# Editing a nanobody against an alphaproteobacterial endonuclease

The target is a protein from Alphaproteobacteria annotated as an endonuclease, possibly a single domain of it. Its binding site combines a proline-containing loop with a nearby helix, and the binder is a nanobody (VHH).

Target sequence: MMFRLLAIPAVALASMLSGTTPATAQSGTVTRHANTPPGLILQGVTVRSGATMLYLSGQLASPLDPASKTPAAQLTIADYGDTKTQTVSILNKIKGILAARGFAMGDIIKMTVFVAGDPKLNGKMDFAGMNDGFKQFFGTTENPNTVARSTVQVAALAGPAFLVEIEVTAAK

Starting nanobody: QLQLVESGGGLVQAGGSLRLSCTASGSAIQMGWFRQGPGKEREFVAVILLWNGNTYYVDSVKGRFTISRDNAKNTLYLQMNSLKSEDTAVYYCAAVGKDSEEYGYWGKGTRVTVSS

In silico complex, binder last:
């Protein structure tokens, strides 16, 4: 109860400068539809004919220690990190995969997030942790866009050490 | 649980000003003011995204209303200037918690009446 997030102070002074929705200029083949009111994720995205589409396979986190010689089957949640850490790992991997194909994080239009229950939360998904990772890549100065998104808890991912899997679609 | 308590409503003449306050008892990822006028559906008035500070306003209040937040007091404000009779409504503070994408936390509301 006592703890406030600390996300606001300097940004509150700039709110009038950065708080407006960009003008609805023709932006090619992709139109992003905010919720009413706007929020963390989009209501939807319209993609018109002529867009170049890129569909990625689901991505899982990489181990925190890339030089580890421990076999993958023996790695644990601690070797990958908590839900927030795994989300950041995955989004960095997606950024690289997109860049290799000439896309940016801002070109992502749709995201599906599969979250496994965290043993430290009695088997419940760490939705807040996932969002804390997500917010590092969307709605930022570097990427002011956000995405249409679904987030679901699943019974299991492809291994017990994985807490998050993320699948994206990009368009431009 | 996140609890929200509004204050600052009242009777004011057209052209006047009021400042609404909302004290929160927990953390949120976004907060906002909503209003419901007589016989109308609830509509958003102004919202602030707490992680990046971006603000958004319904068109009818742009340039007249300003949303802001005091982190030290965990208090949300709505400064309402140049008030019009159509601004008459019950104003609600609302929040989206860290574990949700929906506005799930609502205050009881504070009434604003703008007389001509």
């Amino acid at each position: 109860m006592m703890f406030r997030l600390l996300a606001i102070p300097a940004v509150a002074l700039a709110s009038m400068l950065s708080g407006t929705t960009p003008a609805t200029a023709q932006s090619g083949t992709v139109t992003r539809h905010a919720n009413t009111p706007p929020g963390l994720i989009l209501q939807g995205v319209t993609v018109r004919s002529g867009a170049t589409m890129l569909y990625l396979s689901g991505q899982l986190a990489s181990p925190l220690d890339p030089a580890s010689k421990t076999p993958a089957a023996q790695l644990t949640i601690a070797d990958y990190g908590d839900t927030k850490t795994q989300t950041v790992s995955i989004l960095n991997k997606i950024k690289g995969i997109l860049a290799a194909r000439g896309f940016a994080m801002g070109d992502i239009i749709k995201m599906t997030v599969f979250v496994a229950g965290d043993p430290k939360l009695n088997g419940k998904m760490d939705f807040a942790g996932m969002n804390d990772g997500f917010k590092q890549f969307f709605g930022t100065t570097e990427n002011p866009n956000t995405v249409a998104r679904s987030t679901v808890q699943v019974a299991a991912l492809a291994g017990p050490a994985f807490l998050v899997e993320i699948e994206v679609t990009a368009a431009k | 649980q996140l609890q929200l308590v509004e204050s600052g409503g009242g009777l004011v003449q057209a052209g006047g000003s009021l400042r609404l306050s909302c004290t929160a008892s927990g953390s949120a990822i976004q907060m906002g003011w909503f209003r419901q006028g007589p016989g109308k559906e609830r509509e958003f008035v102004a919202v602030i995204l707490l992680w990046n500070g971006n603000t958004y306003y319904v068109d009818s209040v742009k340039g007249r209303f300003t949303i802001s937040r005091d982190n030290a007091k965990n208090t949300l404000y709505l400064q309402m200037n140049s008030l019009k009779s159509e601004d008459t409504a019950v104003y609600y503070c609302a929040a989206v918690g860290k574990d949700s994408e929906e506005y799930g936390y609502w205050g009881k509301g504070t009434r604003v009446t703008v007389s001509s």

Numbering is sequential along each chain and follows no antibody scheme. Initially, nanobody residues Phe34, Phe44, Val47 and Tyr103 gather around Pro37 of the target loop, while the nanobody's Tyr56 meets the adjacent Pro38. Its Gln30, Trp51, Asn52 and Glu101 supply further contacts.

All structures and outcomes here are computational predictions, with no experimental confirmation. Each trial edits the incumbent, the best design so far, and is compared with it.

## 1. Trp51Leu

Trp51Leu, in the nanobody's second binding loop (CDR2), makes the modelled interaction much weaker and is discarded. Tryptophan spans target Leu40 in the loop and Lys135 in the helix, whereas leucine retains only Lys135. The pose shifts, bringing nanobody Gln30 against target Gly39. Leucine is probably too small to bridge both surfaces.

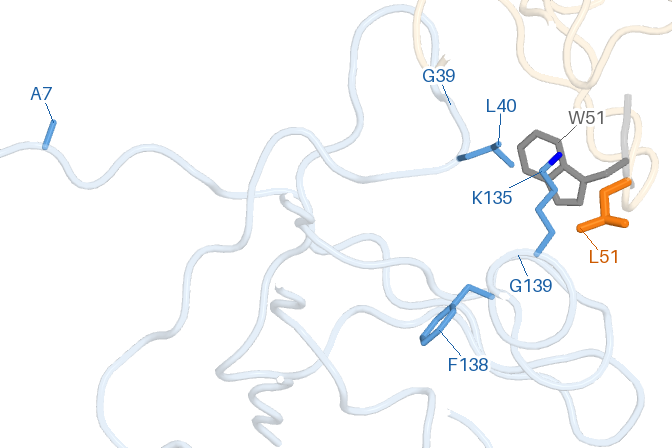
Trp51Leu, with the old side chain in gray, the new one in orange and target residues, including Leu40 and Lys135, in blue. In every panel, a dashed line is a polar contact in that particular model; the text follows the consensus of the predictions, so the two can differ.

## 2. Tyr103Glu

With Tyr103Glu in CDR3, the modelled interaction weakens sharply, so tyrosine stays. Its ring rests against target Pro37, while the glutamate variant cannot be placed reliably. Aromatic faces pair well with proline, and a carboxylate is likely a poor substitute.

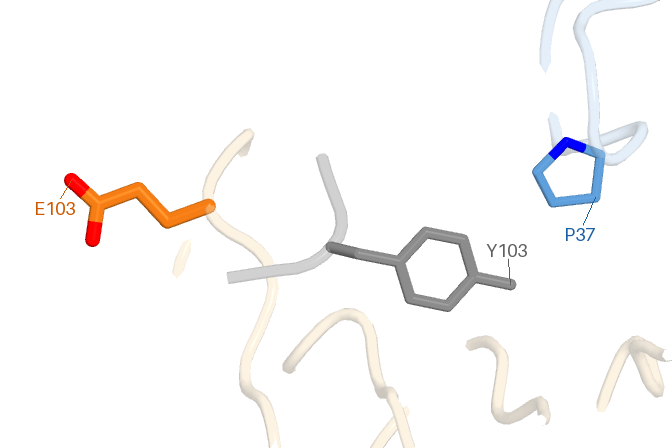
Tyr103Glu beside target Pro37, with the variant overlaid on the earlier design's pose.

## 3. Gly26Asp

Gly26Asp in CDR1 leaves the modelled interaction about the same and is not adopted. Although the pose moves, neither residue touches the target consistently, so the added charge appears to have no partner.

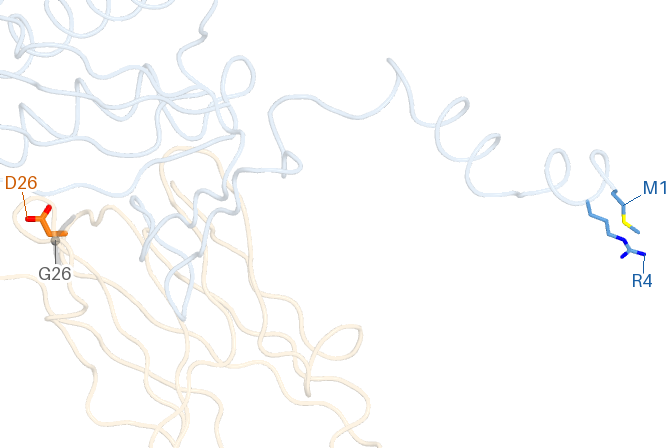
Gly26Asp, shown with target Met1 and Arg4.

## 4. Ile29Tyr

After Ile29Tyr, also in CDR1, the modelled interaction is essentially unchanged, and the incumbent stands. Isoleucine only grazes target Leu40 and Lys135. In a shifted pose, tyrosine lies against target Asn131 and Asp132 and hydrogen-bonds to Asp132 and the Ala128 backbone. The contacts do not explain why these additions bring no gain.

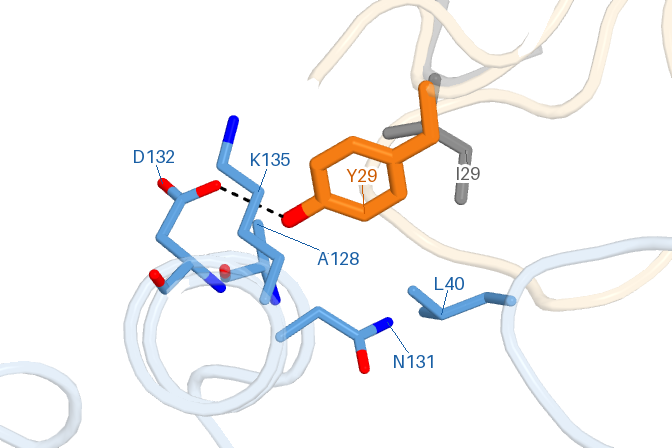
Ile29Tyr among target Leu40, Ala128, Asn131, Asp132 and Lys135.

## 5. Gly26Trp

Gly26Trp makes no appreciable difference to the modelled interaction, and glycine remains. Even this bulky side chain finds no lasting contact with the target. Together with the aspartate result, this suggests that position 26 lies outside the working interface.

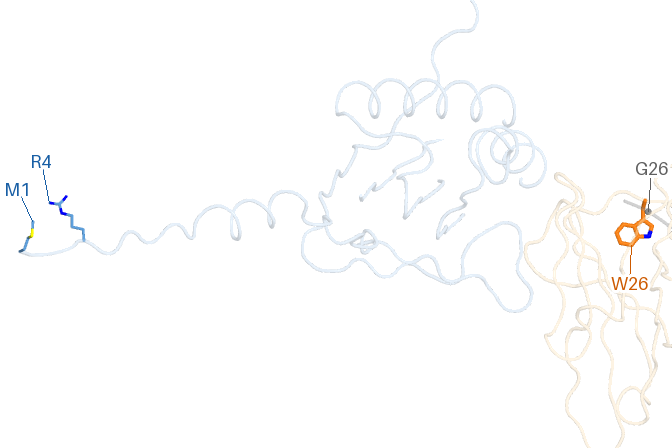
Gly26Trp, shown with target Met1 and Arg4.

## 6. Asn54Phe

The CDR2 edit Asn54Phe holds the modelled interaction roughly level and is not carried forward. Asparagine has no stable target contact, and phenylalanine merely brushes target Gly139 as the pose shifts. The ring presumably buries too little surface to matter.

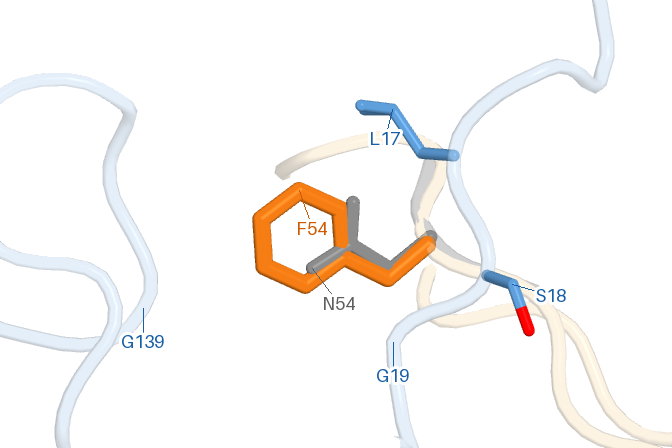
Asn54Phe with target Leu17, Ser18, Gly19 and Gly139.

## 7. Trp51Asp

Trp51Asp greatly weakens the modelled interaction and is rejected. Tryptophan leans on target Leu40 and Lys135, but the aspartate variant has no dependable predicted placement. Although aspartate could in principle pair with lysine, this position seems to need a broad ring against the nonpolar parts of both side chains.

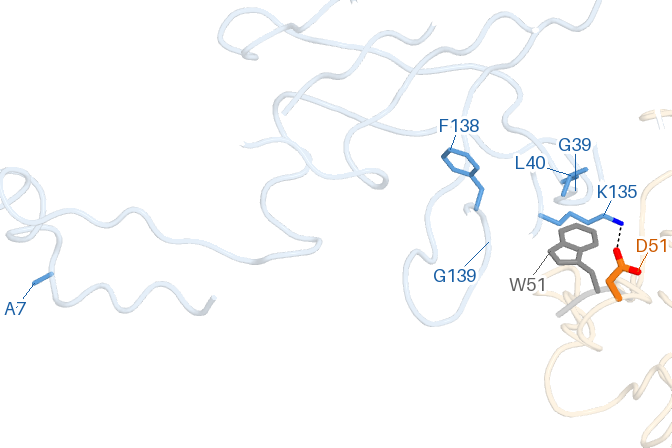
Trp51Asp with target residues including Leu40, Lys135 and Phe138.

## 8. Val47Ile

With Val47Ile, in the strand leading into CDR2, the modelled interaction gets weaker, so valine is retained. Valine touches target Pro37, while isoleucine reaches Pro38 as well and the pose changes. The extra methyl group may crowd an already close fit around the prolines.

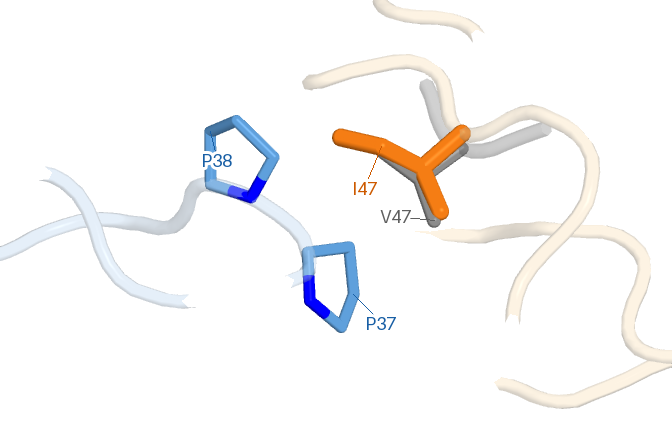
Val47Ile beside target Pro37 and Pro38.

## 9. Trp51Tyr

Trp51Tyr strengthens the modelled interaction, and this variant becomes the incumbent. Tyrosine preserves the contacts with target Leu40 and Lys135, adds Gly139 and hydrogen-bonds to the Phe138 backbone. In the adjusted pose, nanobody Phe44 also reaches target Pro38. Tyrosine plausibly supplies the ring that leucine and aspartate lack, together with a hydroxyl suited to exposed backbone beyond the helix.

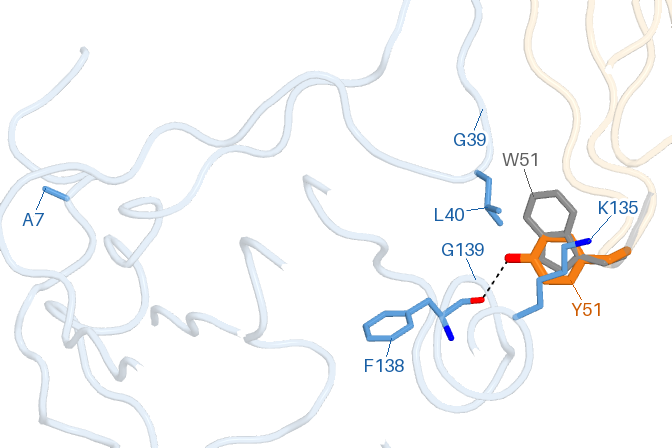
Trp51Tyr with target Leu40, Lys135, Phe138 and Gly139.

## 10. Tyr56Arg

Under Tyr56Arg, at the far edge of CDR2, the modelled interaction becomes far weaker, and the incumbent is kept. Tyrosine covers target Pro38, whereas the arginine variant's position on the target is uncertain. A flexible, charged side chain probably cannot reproduce the fit of a ring against proline.

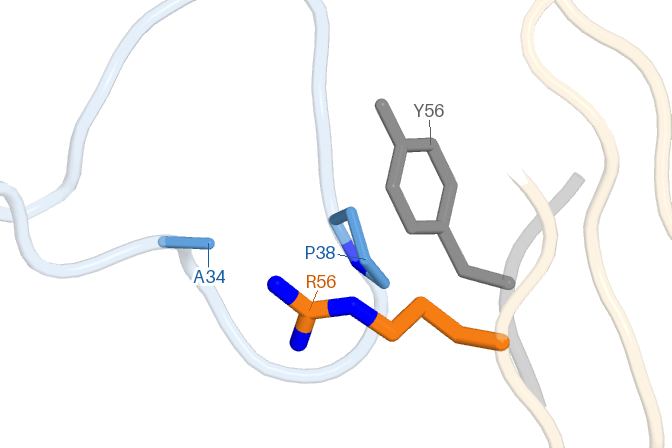
Tyr56Arg with target Ala34 and Pro38.

## 11. Asp99Ile

Asp99Ile in CDR3 weakens the modelled interaction and is set aside. Aspartate makes glancing contact with target Phe127 and Ala128, and isoleucine skims only Phe127. Such marginal contacts offer no clear explanation for the loss.

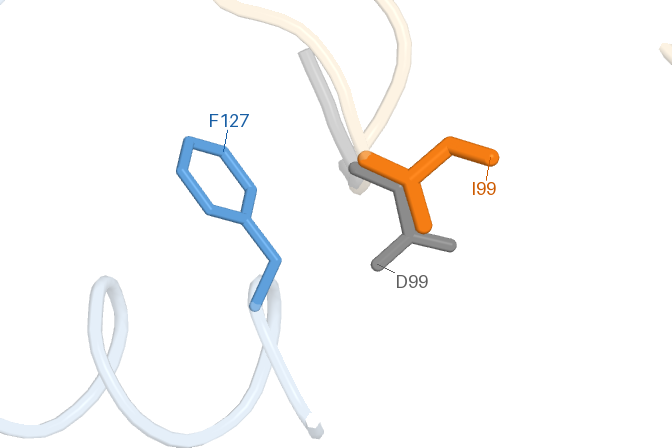
Asp99Ile near target Phe127, with the old binder overlaid on the new pose.

## 12. Glu101Leu

With Glu101Leu in CDR3, the modelled interaction gets stronger, and the edit joins Tyr51 in the incumbent. Glutamate contacts target Phe127 and forms a salt bridge with Arg149 on a target strand. Leucine gives up that bridge but nestles against target Leu40, Ile41 and Phe127. Covering this hydrophobic patch is apparently worth more than the charge pair, perhaps because glutamate pays a price for shedding water there.

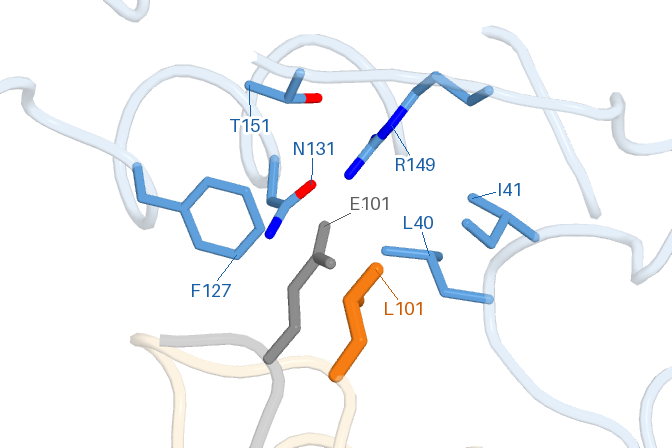
Glu101Leu with target Leu40, Ile41, Phe127 and Arg149.

## 13. Asn52Leu

Asn52Leu in CDR2 leaves the modelled interaction much weaker and is dropped. Asparagine hydrogen-bonds to the backbone of target Gly139, whereas leucine simply rests against Gly139 and Thr140. The pose shifts, separating nanobody Gln30 from target Gly39 and nanobody Phe44 from target Pro38. The hydrogen bond may therefore help align the wider interface.

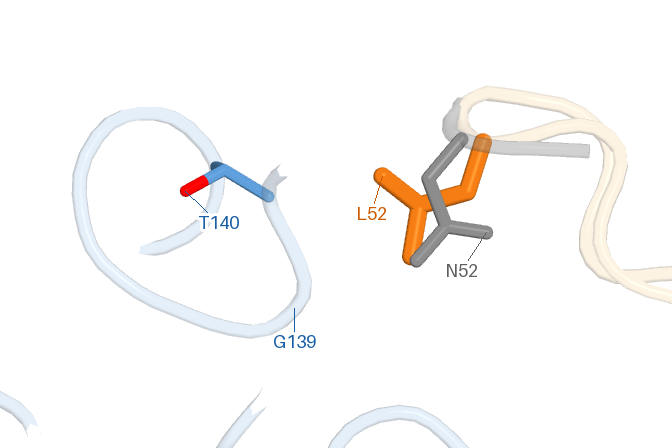
Asn52Leu beside target Gly139 and Thr140.

## 14. Tyr56Met

Tyr56Met weakens the modelled interaction substantially, so the incumbent stands. Like tyrosine, methionine touches target Pro38, which nanobody Val47 now reaches too. Nanobody Gln30 leaves target Gly39 and moves its hydrogen bond from the backbone of target Leu40 to that of Pro38. Nonpolar contact alone seems insufficient at position 56, suggesting that a flat ring matters.

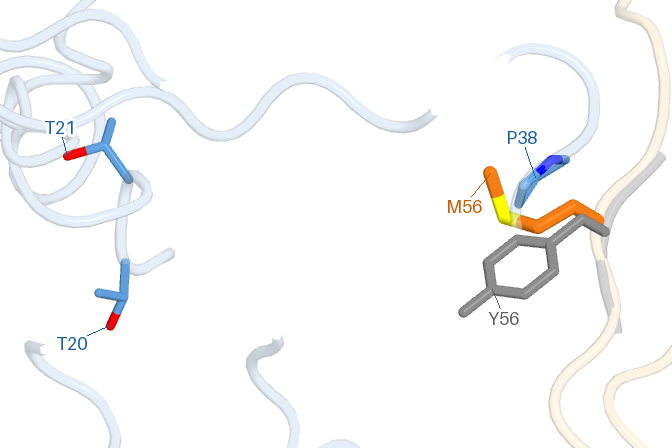
Tyr56Met with target Thr20, Thr21 and Pro38.

## 15. Tyr56Trp

Tyr56Trp yields a stronger modelled interaction and enters the incumbent. Tryptophan keeps the contact with target Pro38, while nanobody Leu49 moves from target Gly39 to Leu40. Nanobody Gln30 rearranges just as it does with methionine, so that change alone cannot explain the gain. A broader aromatic face on the proline is a likelier cause, possibly helped by the new Leu49 contact.

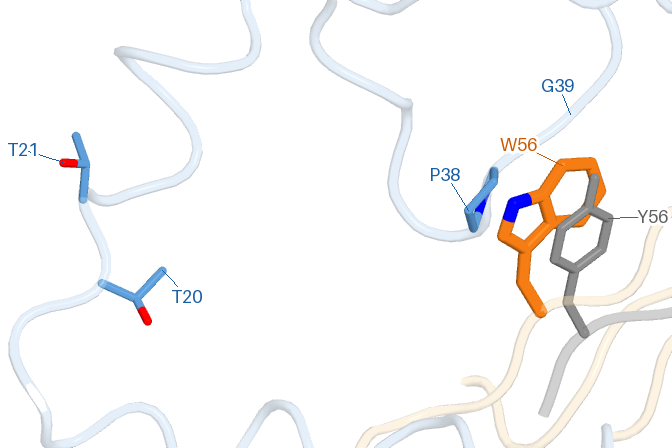
Tyr56Trp with target Thr20, Thr21, Pro38 and Gly39.

## 16. Trp56Leu

After Trp56Leu, the modelled interaction is far weaker, and tryptophan stays. The ring covering target Pro38 is gone, and the prediction settles on no trustworthy arrangement. As with arginine and methionine, the result points to a need for an aromatic side chain here.

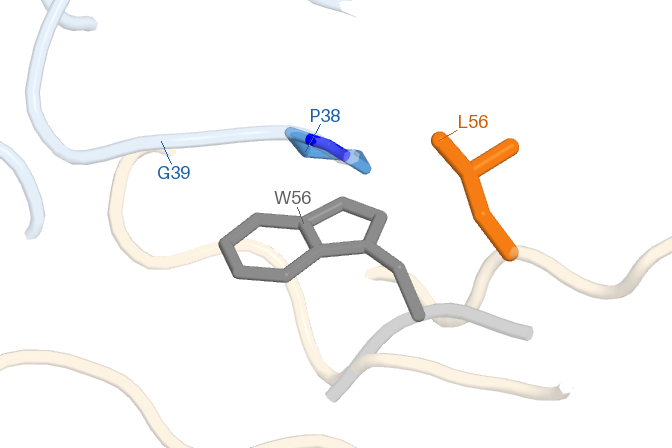
Trp56Leu with target Pro38 and Gly39.

## 17. Tyr51Trp

Tyr51Trp, which restores the starting residue, makes the modelled interaction much weaker and is not kept. Tryptophan still meets target Leu40 and Lys135 but lacks the Gly139 contact and the hydrogen bond to Phe138. Nanobody Phe44 and Leu49 also lose target Pro38 and Leu40, respectively. Tyrosine thus remains preferred alongside Trp56 and Leu101, perhaps because its hydrogen bond helps seat the whole binding face.

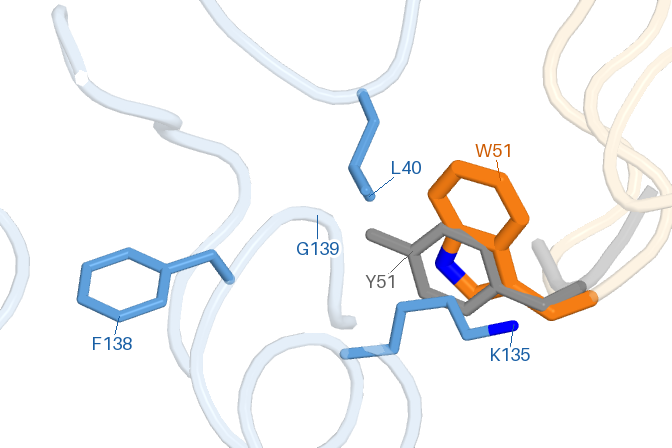
Tyr51Trp with target Leu40, Lys135, Phe138 and Gly139.

## The resulting design and what the target favors

The best design carries Trp51Tyr, Tyr56Trp and Glu101Leu. Its modelled interaction is much stronger than that of the starting nanobody, and its interface is predicted with confidence.

Final nanobody: QLQLVESGGGLVQAGGSLRLSCTASGSAIQMGWFRQGPGKEREFVAVILLYNGNTWYVDSVKGRFTISRDNAKNTLYLQMNSLKSEDTAVYYCAAVGKDSLEYGYWGKGTRVTVSS

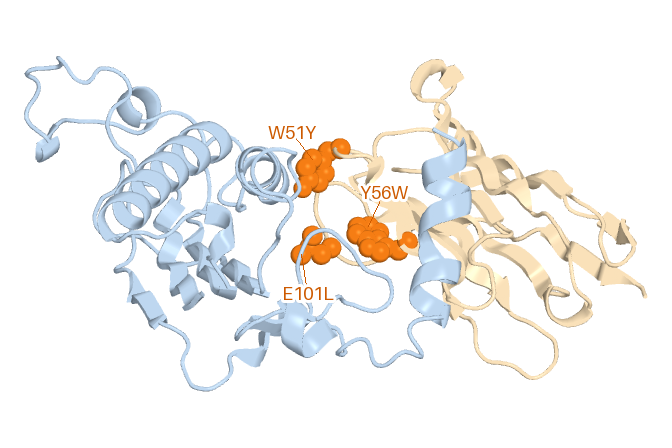
The final complex, with the target in pale blue, the binder in pale orange and side chains that differ from the start as orange spheres.

The predictions favor aromatic cover for the target's Pro37 and Pro38. Nanobody Phe34, Phe44 and Trp56 provide it, with valine preferred over isoleucine at position 47. Tyrosine is also preferred over glutamate at 103, although it is not among the final design's main contacts. At position 101, leucine suits the hydrophobic patch of target Leu40, Ile41 and Phe127, which nanobody Leu49 also touches.

Polar groups appear most useful where they meet target backbone: nanobody Tyr51 bonds to target Phe138, Asn52 to Gly139 and the unedited Gln30 to Pro38. The edits tried at nanobody positions 26, 29 and 54 offer no predicted benefit. The predictions argue against removing the rings at 51, 56 or 103, and against exchanging the nanobody's Asn52 or Asp99 for a branched hydrophobic side chain.